The target is an archaeal ferredoxin.

Target sequence: MDKKEIFSRIKGMKDAKSNHKISSADSTGSTKAKYRIRYERDLCIGVAACVMSSPKYWEMDGEGKAILKQGREVSPGIFEIEISEEDYEESFGAAKECPVNCIHIINLETGEEII

Starting minibinder: DMMRMMFKRNLKYLREELIEQGRDDKDYKKLIRIIEKMLKLIDKNMENSPEFKRLFKKFLRTLKRLIRKFPGDFKFIKYKRVRKRQ

The two are predicted to dock like this:
């Protein structure tokens, strides 16, 4: 029985000590998140203004509504993702073009809902 | 692709709902004409053309005016969902 096998058993017992699972969110992107996009799917009427303005963050689903790419559903029908400063202008344009105002942008430093 | 197909279907649905409501308003008639022109350009695969982009901006502007002017008319536009804006 090799030390490697014994190590596996002990490791399972010890619960892996990978102590760096605490929010390494900084390492997910090269720039820090500055804003939050909030999307209210139930309000979307599917005119694709957001997709045409910001294909990086938006696409259409099979029901003809917008999807916020990689967005998290934080409550039923409400989706969010955090973005860096460099994506602000594109995302503001997408929110502004929505005729039913289903896309909001929040400043994470101030908490202000810009749009 | 799927995006193009879904967008086209939504435009057709919106056109039908506008015609059914039938409000005698110049922006109503204008929006219907804009949608028809956009559908023709989509059928020609010209949705990336400058003509389509200009027309799409006009579509959004006209739609926003109508929603502001007649908010109750656009509850059905939620495509079987709730409307939304305050």
């Amino acid at each position: 029985m090799d030390k490697k096998e014994i190590f596996s058993r002990i490791k399972g017992m010890k619960d892996a000590k990978s102590n760096h699972k605490i929010s390494s969110a900084d390492s997910t992107g090269s720039t820090k998140a500055k804003y939050r996009i909030r999307y209210e799917r139930d309000l979307c009427i599917g005119v694709a203004a957001c997709v045409m303005s910001s294909p990086k963050y938006w696409e259409m689903d099979g029901e003809g509504k917008a999807i916020l790419k990689q967005g998290r559903e934080v409550s039923p029908g409400i989706f969010e993702i955090e973005i860096s400063e460099e994506d602000y202008e594109e995302s503001f344009g997408a929110a502004k073009e929505c005729p039913v105002n289903c896309i909001h942008i929040i400043n994470l430093e101030t908490g202000e809902e810009i749009i | 692709d799927m995006m193009r197909m879904m967008f086209k279907r939504n435009l057709k649905y919106l056109r039908e709902e506008l015609i059914e409501q039938g409000r005698d308003d110049k922006d109503y008639k204008k929006l219907i004409r804009i949608i028809e022109k956009m559908l023709k350009l989509i059928d020609k695969n010209m949705e990336n053309s400058p003509e389509f982009k200009r027309l799409f901006k006009k579509f959004l502007r006209t739609l926003k005016r109508l929603i502001r002017k007649f908010p109750g008319d656009f509850k059905f536009i939620k495509y079987k969902r709730v409307r939304k804006r305050q």

All structures and binding effects described here were inferred by computation, not observed in experiments.

The first step made the substitutions p.Met6Glu/p.Phe76Asp/p.Lys78Ile in the binder. Met6, in helix 1, lay against the target's Gly62 and Gly64. In helix 4, Phe76 had no steady partner and Lys78 grazed the target's Leu43. Computed binding went up, and this design became the current lead. The pose shifted, and Ile78 settled among the target's Ile6, Ile10, Leu43, Ile45 and Val100, while Glu6 kept the glycine contacts and Asp76 brushed the target's Lys3 and Phe7. That greasy patch probably suited isoleucine better than a charged lysine, though the substitutions were not tested separately.

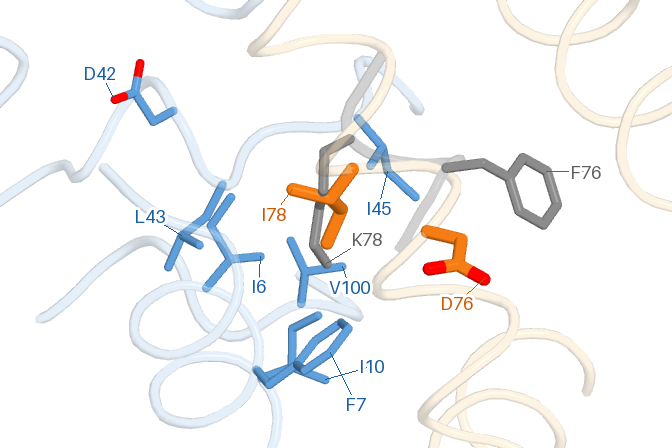
Substitutions p.Lys78Ile/p.Phe76Asp near the target's Ile6, Phe7, Leu43 and Ile45, with the old binder laid onto the new pose, old side chains gray, new ones orange and target residues blue. In every panel, a dashed line is a polar contact in that particular model; the description keeps to bonds found in a majority of the models.

Next came p.Phe59Trp/p.Leu60Tyr/p.Lys75Arg. In helix 3, Phe59 rested on the target's Val47, and Leu60 on its Ala49, Glu97 and Pro99; Lys75 lay along its Phe7, Ile10 and Lys11. Predicted affinity was far lower, and no reliable pose emerged. The larger rings may have crowded helix 3 off the target.

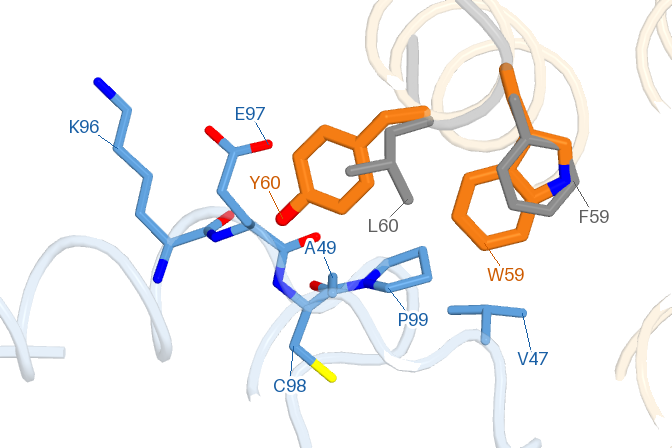
Substitutions p.Leu60Tyr/p.Phe59Trp, laid onto the earlier pose beside the target's Val47, Ala49, Glu97 and Pro99.

In p.Asn10Asp/p.Lys75Arg/p.Arg85Asn, the Lys75 substitution was paired with two others. Asn10 hydrogen-bonded to the backbone of the target's Gly46 and Gly64, and the loop residue Arg85 formed a salt bridge with its Asp42. The variant ranked far lower and could not be placed with confidence. Aspartate lacks asparagine's side-chain hydrogen-bond donor, which may have mattered against that backbone.

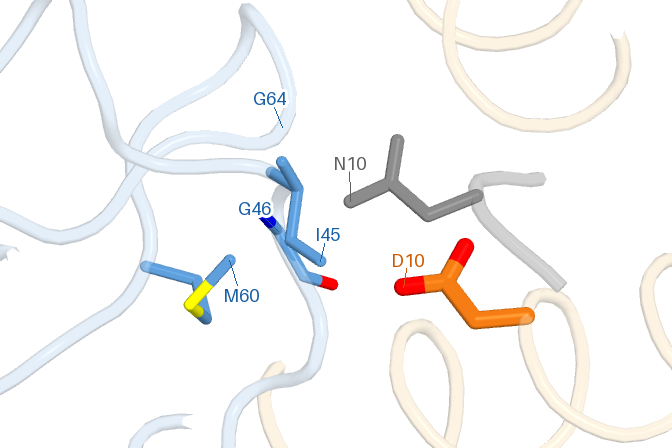
Substitution p.Asn10Asp, with the target's Ile45, Gly46, Met60 and Gly64.

The following step was p.Lys64Arg/p.Phe74Met. Lys64, in helix 3, hydrogen-bonded to the backbone of the target's Lys96, lay against its Pro99 and formed a salt bridge with its Glu97. Phe74 had no lasting contact. The predicted effect was strongly negative, leaving the pose uncertain. Arginine keeps the charge, but its broad tip may have fitted poorly where lysine's small amine sat.

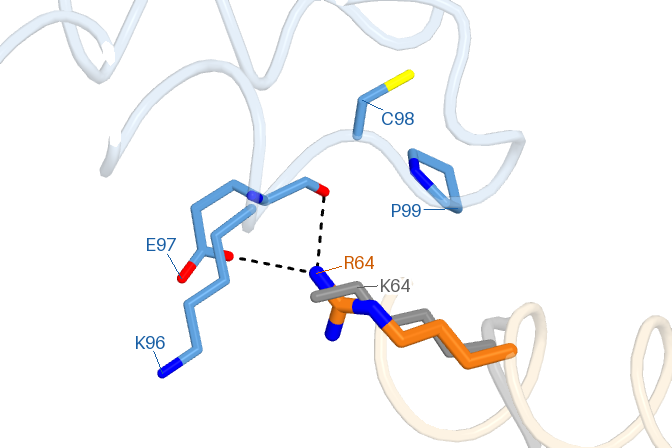
Substitution p.Lys64Arg beside the target's Lys96, Glu97 and Pro99.

Then came p.Met2Leu/p.Arg81Met/p.Arg85Lys. Met2 skimmed the target's Gly62, and Arg85 paired with its Asp42. Arg81, in helix 4, touched the target's Ile45 and hydrogen-bonded to its Gly64 backbone, but sat near its positively charged Lys65. Predicted affinity was higher, making this the current lead. Met81 kept the Ile45 contact, Lys85 moved to the target's Glu63, and Leu2 still only skimmed Gly62. Elsewhere, the binder's Ile67 and Pro71 gained contacts around the target's Phe7 and Ile10. Relief of charge repulsion may have helped offset the lost hydrogen bond and salt bridge.

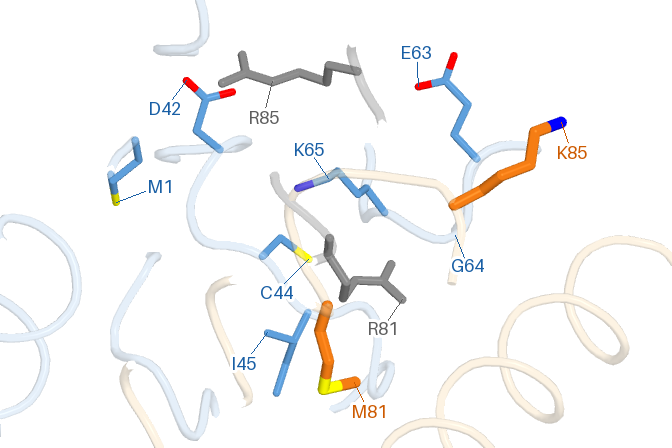
Substitutions p.Arg81Met/p.Arg85Lys, with the target's Asp42, Ile45, Glu63, Gly64 and Lys65.

The pair p.Asn10Thr/p.Phe74Met replaced the asparagine bonded to the target's glycines and a phenylalanine that now grazed its Ile10. Computed binding went down. Thr10 still touched Gly46 but made neither backbone hydrogen bond, and Met74 had no steady partner. Threonine was probably too short to stand in for the amide.

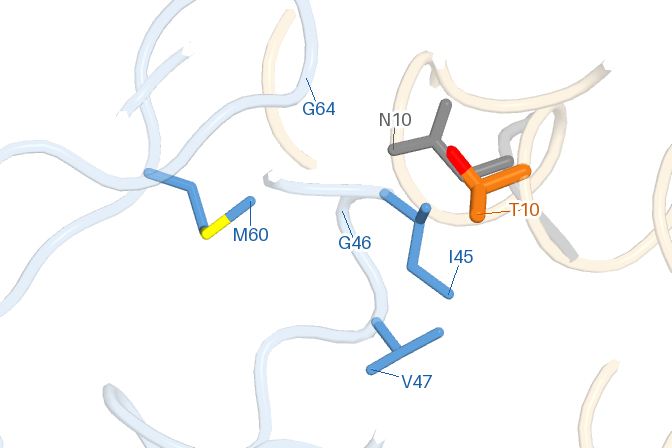
Substitution p.Asn10Thr near the target's Gly46, Val47 and Gly64.

With p.Arg68Gly/p.Asp76Gln, two charges were removed. Arg68, in helix 3, only brushed the target's Lys14 and Asp15, while Asp76 by now formed a salt bridge with its Lys3. This design ranked much lower. Gly68 had no steady contact, Gln76 lay on the target's Phe7 instead, and the binder's Ile67 and Pro71 lost their hold on its Ile10. The missing salt bridge, or a helix loosened by glycine, could have been responsible.

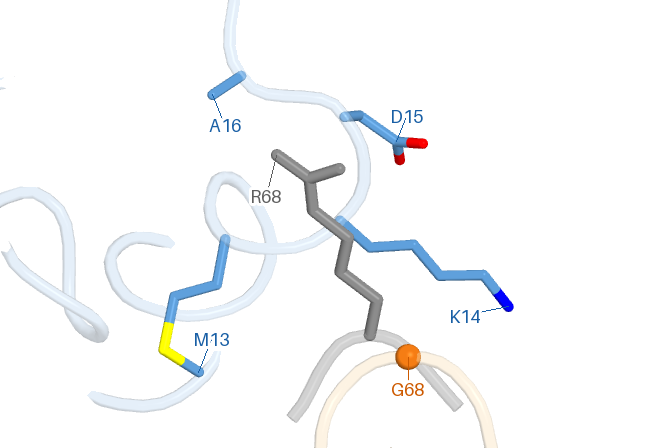
Substitution p.Arg68Gly beside the target's Met13, Lys14 and Asp15.

The next step combined p.Phe52Met/p.Leu63Gln/p.Tyr79Ala. In helix 3, Phe52 lightly touched the target's Met52 and Leu63 sat on its Pro99; in helix 4, Tyr79 covered its Asp2, Lys3 and Ile6. Computed binding fell sharply, with no dependable pose. A polar amide against proline and the loss of tyrosine's broad ring were both plausible costs.

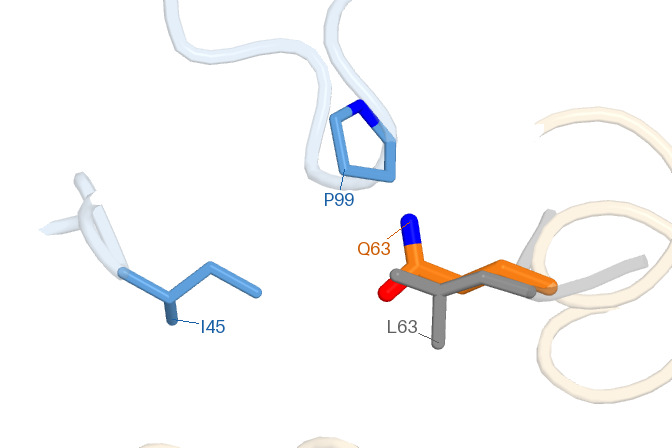
Substitution p.Leu63Gln, laid onto the earlier pose with the target's Ile45 and Pro99.

After that came p.Asn10Ala/p.Arg68Glu/p.Lys85Gln. Asn10 held its backbone hydrogen bonds, Arg68 skirted the target's Lys14 and Asp15, and Lys85 touched its Glu63. The predicted effect was heavily negative, and no convincing complex formed. Alanine's side chain cannot hydrogen-bond, although making the binder more negative near acidic target residues may also have hurt.

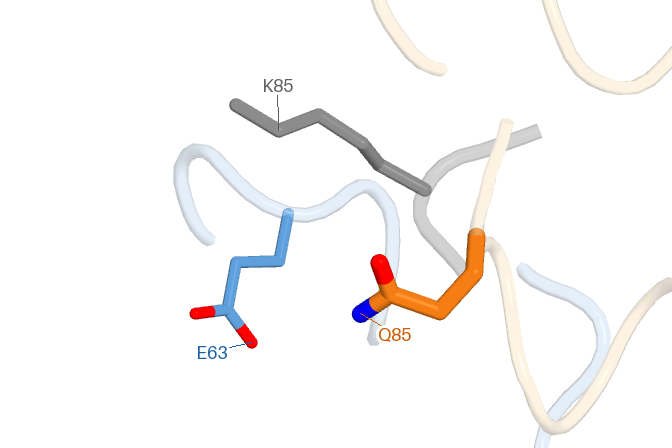
Substitution p.Lys85Gln, laid onto the earlier pose next to the target's Glu63.

In p.Phe56Leu/p.Phe59His/p.Lys75Glu, the old Phe56 lay on the target's Ala49 and Met52, Phe59 on its Val47, and Lys75 on its Lys3 and Phe7. Predicted affinity dropped steeply and the pose became unreliable. Smaller or more polar side chains on helix 3 probably covered this nonpolar surface less well, but the charge reversal was not tested apart from them.

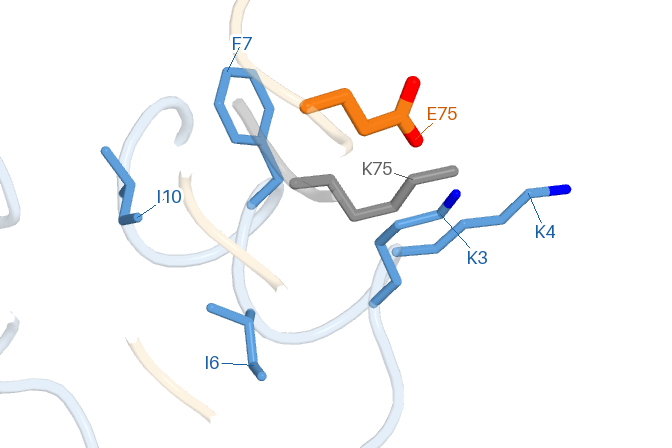
Substitution p.Lys75Glu near the target's Lys3, Lys4, Phe7 and Ile10.

Another step made p.Glu6Gly/p.Phe7Asp/p.Leu63Ala. Glu6 lay against the target's Gly62 and Gly64, the binder's Phe7 against the target's Val47, Ala48 and Met52, and Leu63 against its Pro99. The variant ranked far below the current lead, without a trustworthy pose. Aspartate would put a charge on a nonpolar patch, while glycine and alanine would remove packing surface.

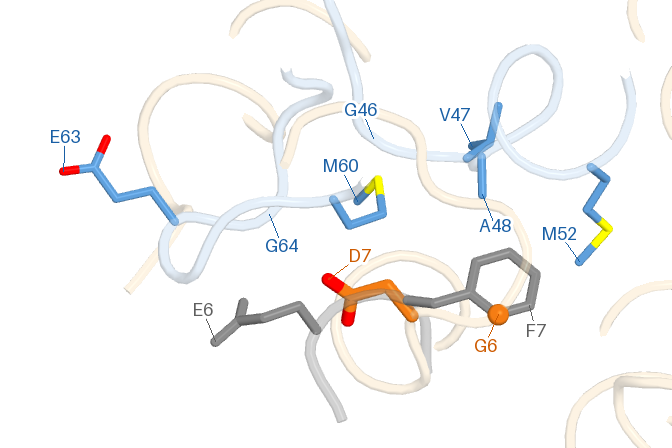
Substitutions p.Phe7Asp/p.Glu6Gly, laid onto the earlier pose with the target's Val47, Ala48, Met52 and Gly64.

The set p.Lys64Val/p.Ile78Leu/p.Tyr79Lys replaced the lysine at the target's Lys96 and Glu97, the isoleucine among its Ile6, Ile10, Ile45 and Val100, and the tyrosine over its Asp2, Lys3 and Ile6. Computed binding went far down, and the binder's placement was uncertain. Valine cannot make lysine's polar bonds, and Lys79 might have been repelled by the target's Lys3; the share of Leu78 was unclear.

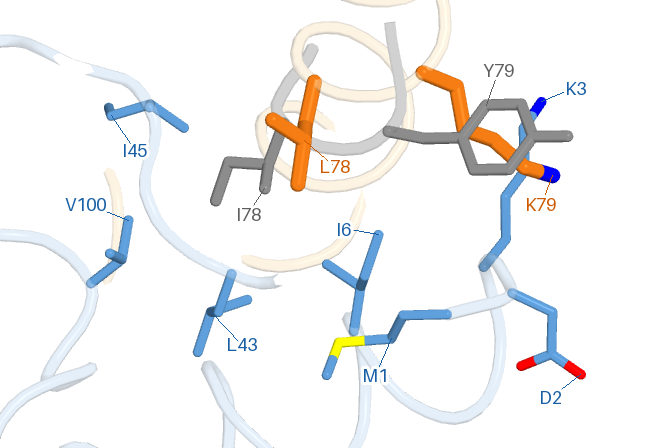
Substitutions p.Ile78Leu/p.Tyr79Lys, laid onto the earlier pose with the target's Asp2, Lys3, Ile6, Ile45 and Val100.

Next, p.Phe56Leu/p.Ile78Phe changed the ring on the target's Ala49 and Met52 and the isoleucine in its greasy patch. Predicted affinity was much lower, with no credible pose. Both positions stayed hydrophobic, which suggested that shape mattered at one or both.

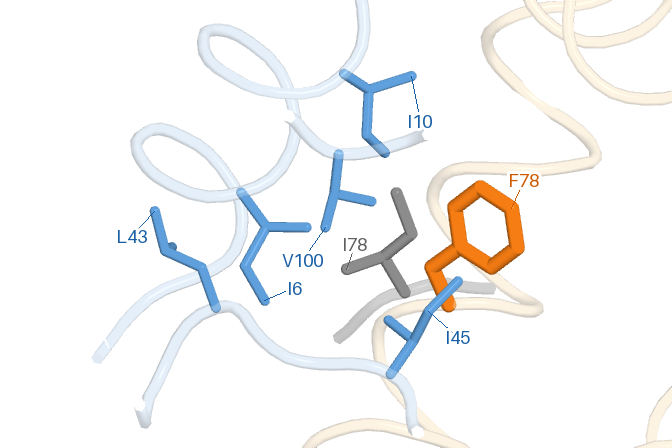
Substitution p.Ile78Phe among the target's Ile6, Ile10, Leu43, Ile45 and Val100.

In p.Met3Tyr/p.Glu6Ile/p.Leu60Met, the outgoing Met3 touched the target's Met60, Glu6 its Gly62 and Gly64, and Leu60 its Ala49, Glu97 and Pro99. The predicted effect was markedly negative, and no pose could be trusted. A rigid ring and a branched side chain may have fitted helix 1 poorly against the target, though Met60 in the binder could also have contributed.

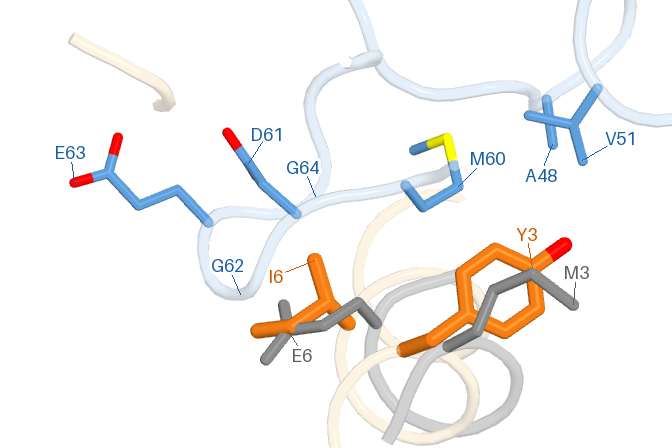
Substitutions p.Glu6Ile/p.Met3Tyr near the target's Met60, Gly62 and Gly64.

The pair p.Leu63Met/p.Tyr79Val revisited the leucine on the target's Pro99 and the tyrosine on its Asp2, Lys3 and Ile6. It ranked far lower. Met63 still reached Pro99 and Val79 kept Lys3 and Ile6, but the Asp2 contact disappeared, as did those of the binder's Ile67 and Pro71 with the target's Ile10. The smaller valine may have supported helix 4 less well.

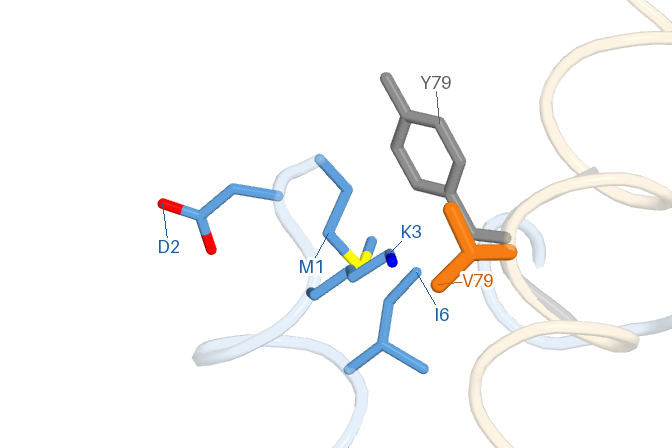
Substitution p.Tyr79Val beside the target's Asp2, Lys3 and Ile6.

Then came p.Phe7Leu/p.Val82Leu. The binder's Phe7 lay on the target's Val47, Ala48 and Met52, and Val82, in helix 4, touched its Leu43. Computed binding went up, and the variant became the current lead. Leu7 kept only Val47, but Leu82 reached the target's Ile6 and Ile45 as well as Leu43, and the binder's Glu6 gained a hydrogen bond to the target's Gly64 backbone. The longer side chain at 82 probably filled out the greasy patch, though neither substitution was tried alone.

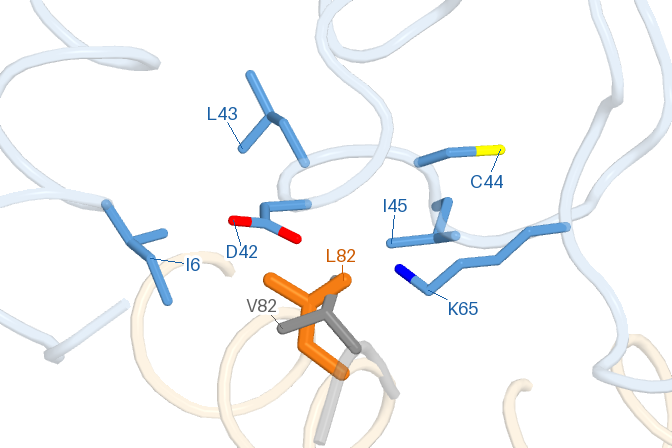
Substitution p.Val82Leu with the target's Ile6, Leu43 and Ile45.

That design was the best overall, ranking far higher than the start with a confidently predicted interface. It carried p.Met2Leu/p.Met6Glu/p.Phe7Leu/p.Phe76Asp/p.Lys78Ile/p.Arg81Met/p.Val82Leu/p.Arg85Lys.

Final minibinder: DLMRMELKRNLKYLREELIEQGRDDKDYKKLIRIIEKMLKLIDKNMENSPEFKRLFKKFLRTLKRLIRKFPGDFKDIIYKMLRKKQ

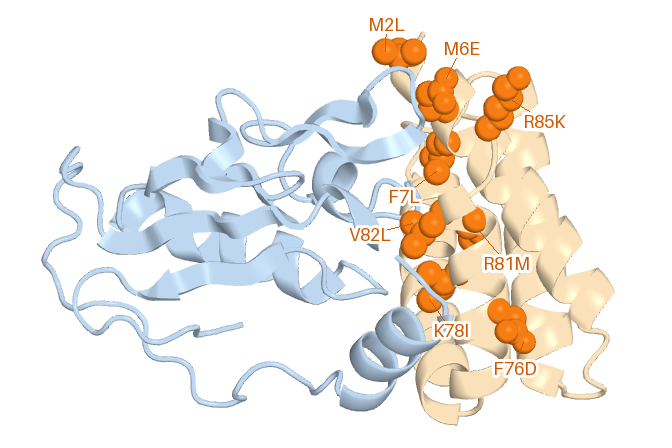
The final complex, with the target pale blue, the binder pale orange and side chains that differ from the start as orange spheres.

For this ferredoxin, the predictions favored aliphatic side chains at binder positions 78, 81 and 82, covering the target's patch around Ile6, Leu43 and Ile45. They also favored keeping Leu7, Phe56, Phe59, Leu60 and Leu63 over the target's surface from Val47 to Pro99, and the broad Tyr79 on its Asp2, Lys3 and Ile6. The preferred polar anchors were Asn10 at the backbone of the target's Gly46 and Gly64, Lys64 at its Lys96 and Glu97, and Asp76 opposite its Lys3. Since substitutions always came in groups, each preference is an inference. On that basis, the predictions argued against charges on the nonpolar patches, a positive charge beside the target's Lys65, larger rings at positions 59, 60 and 78, a smaller residue at 79, and replacing the polar anchors, even with close chemical relatives.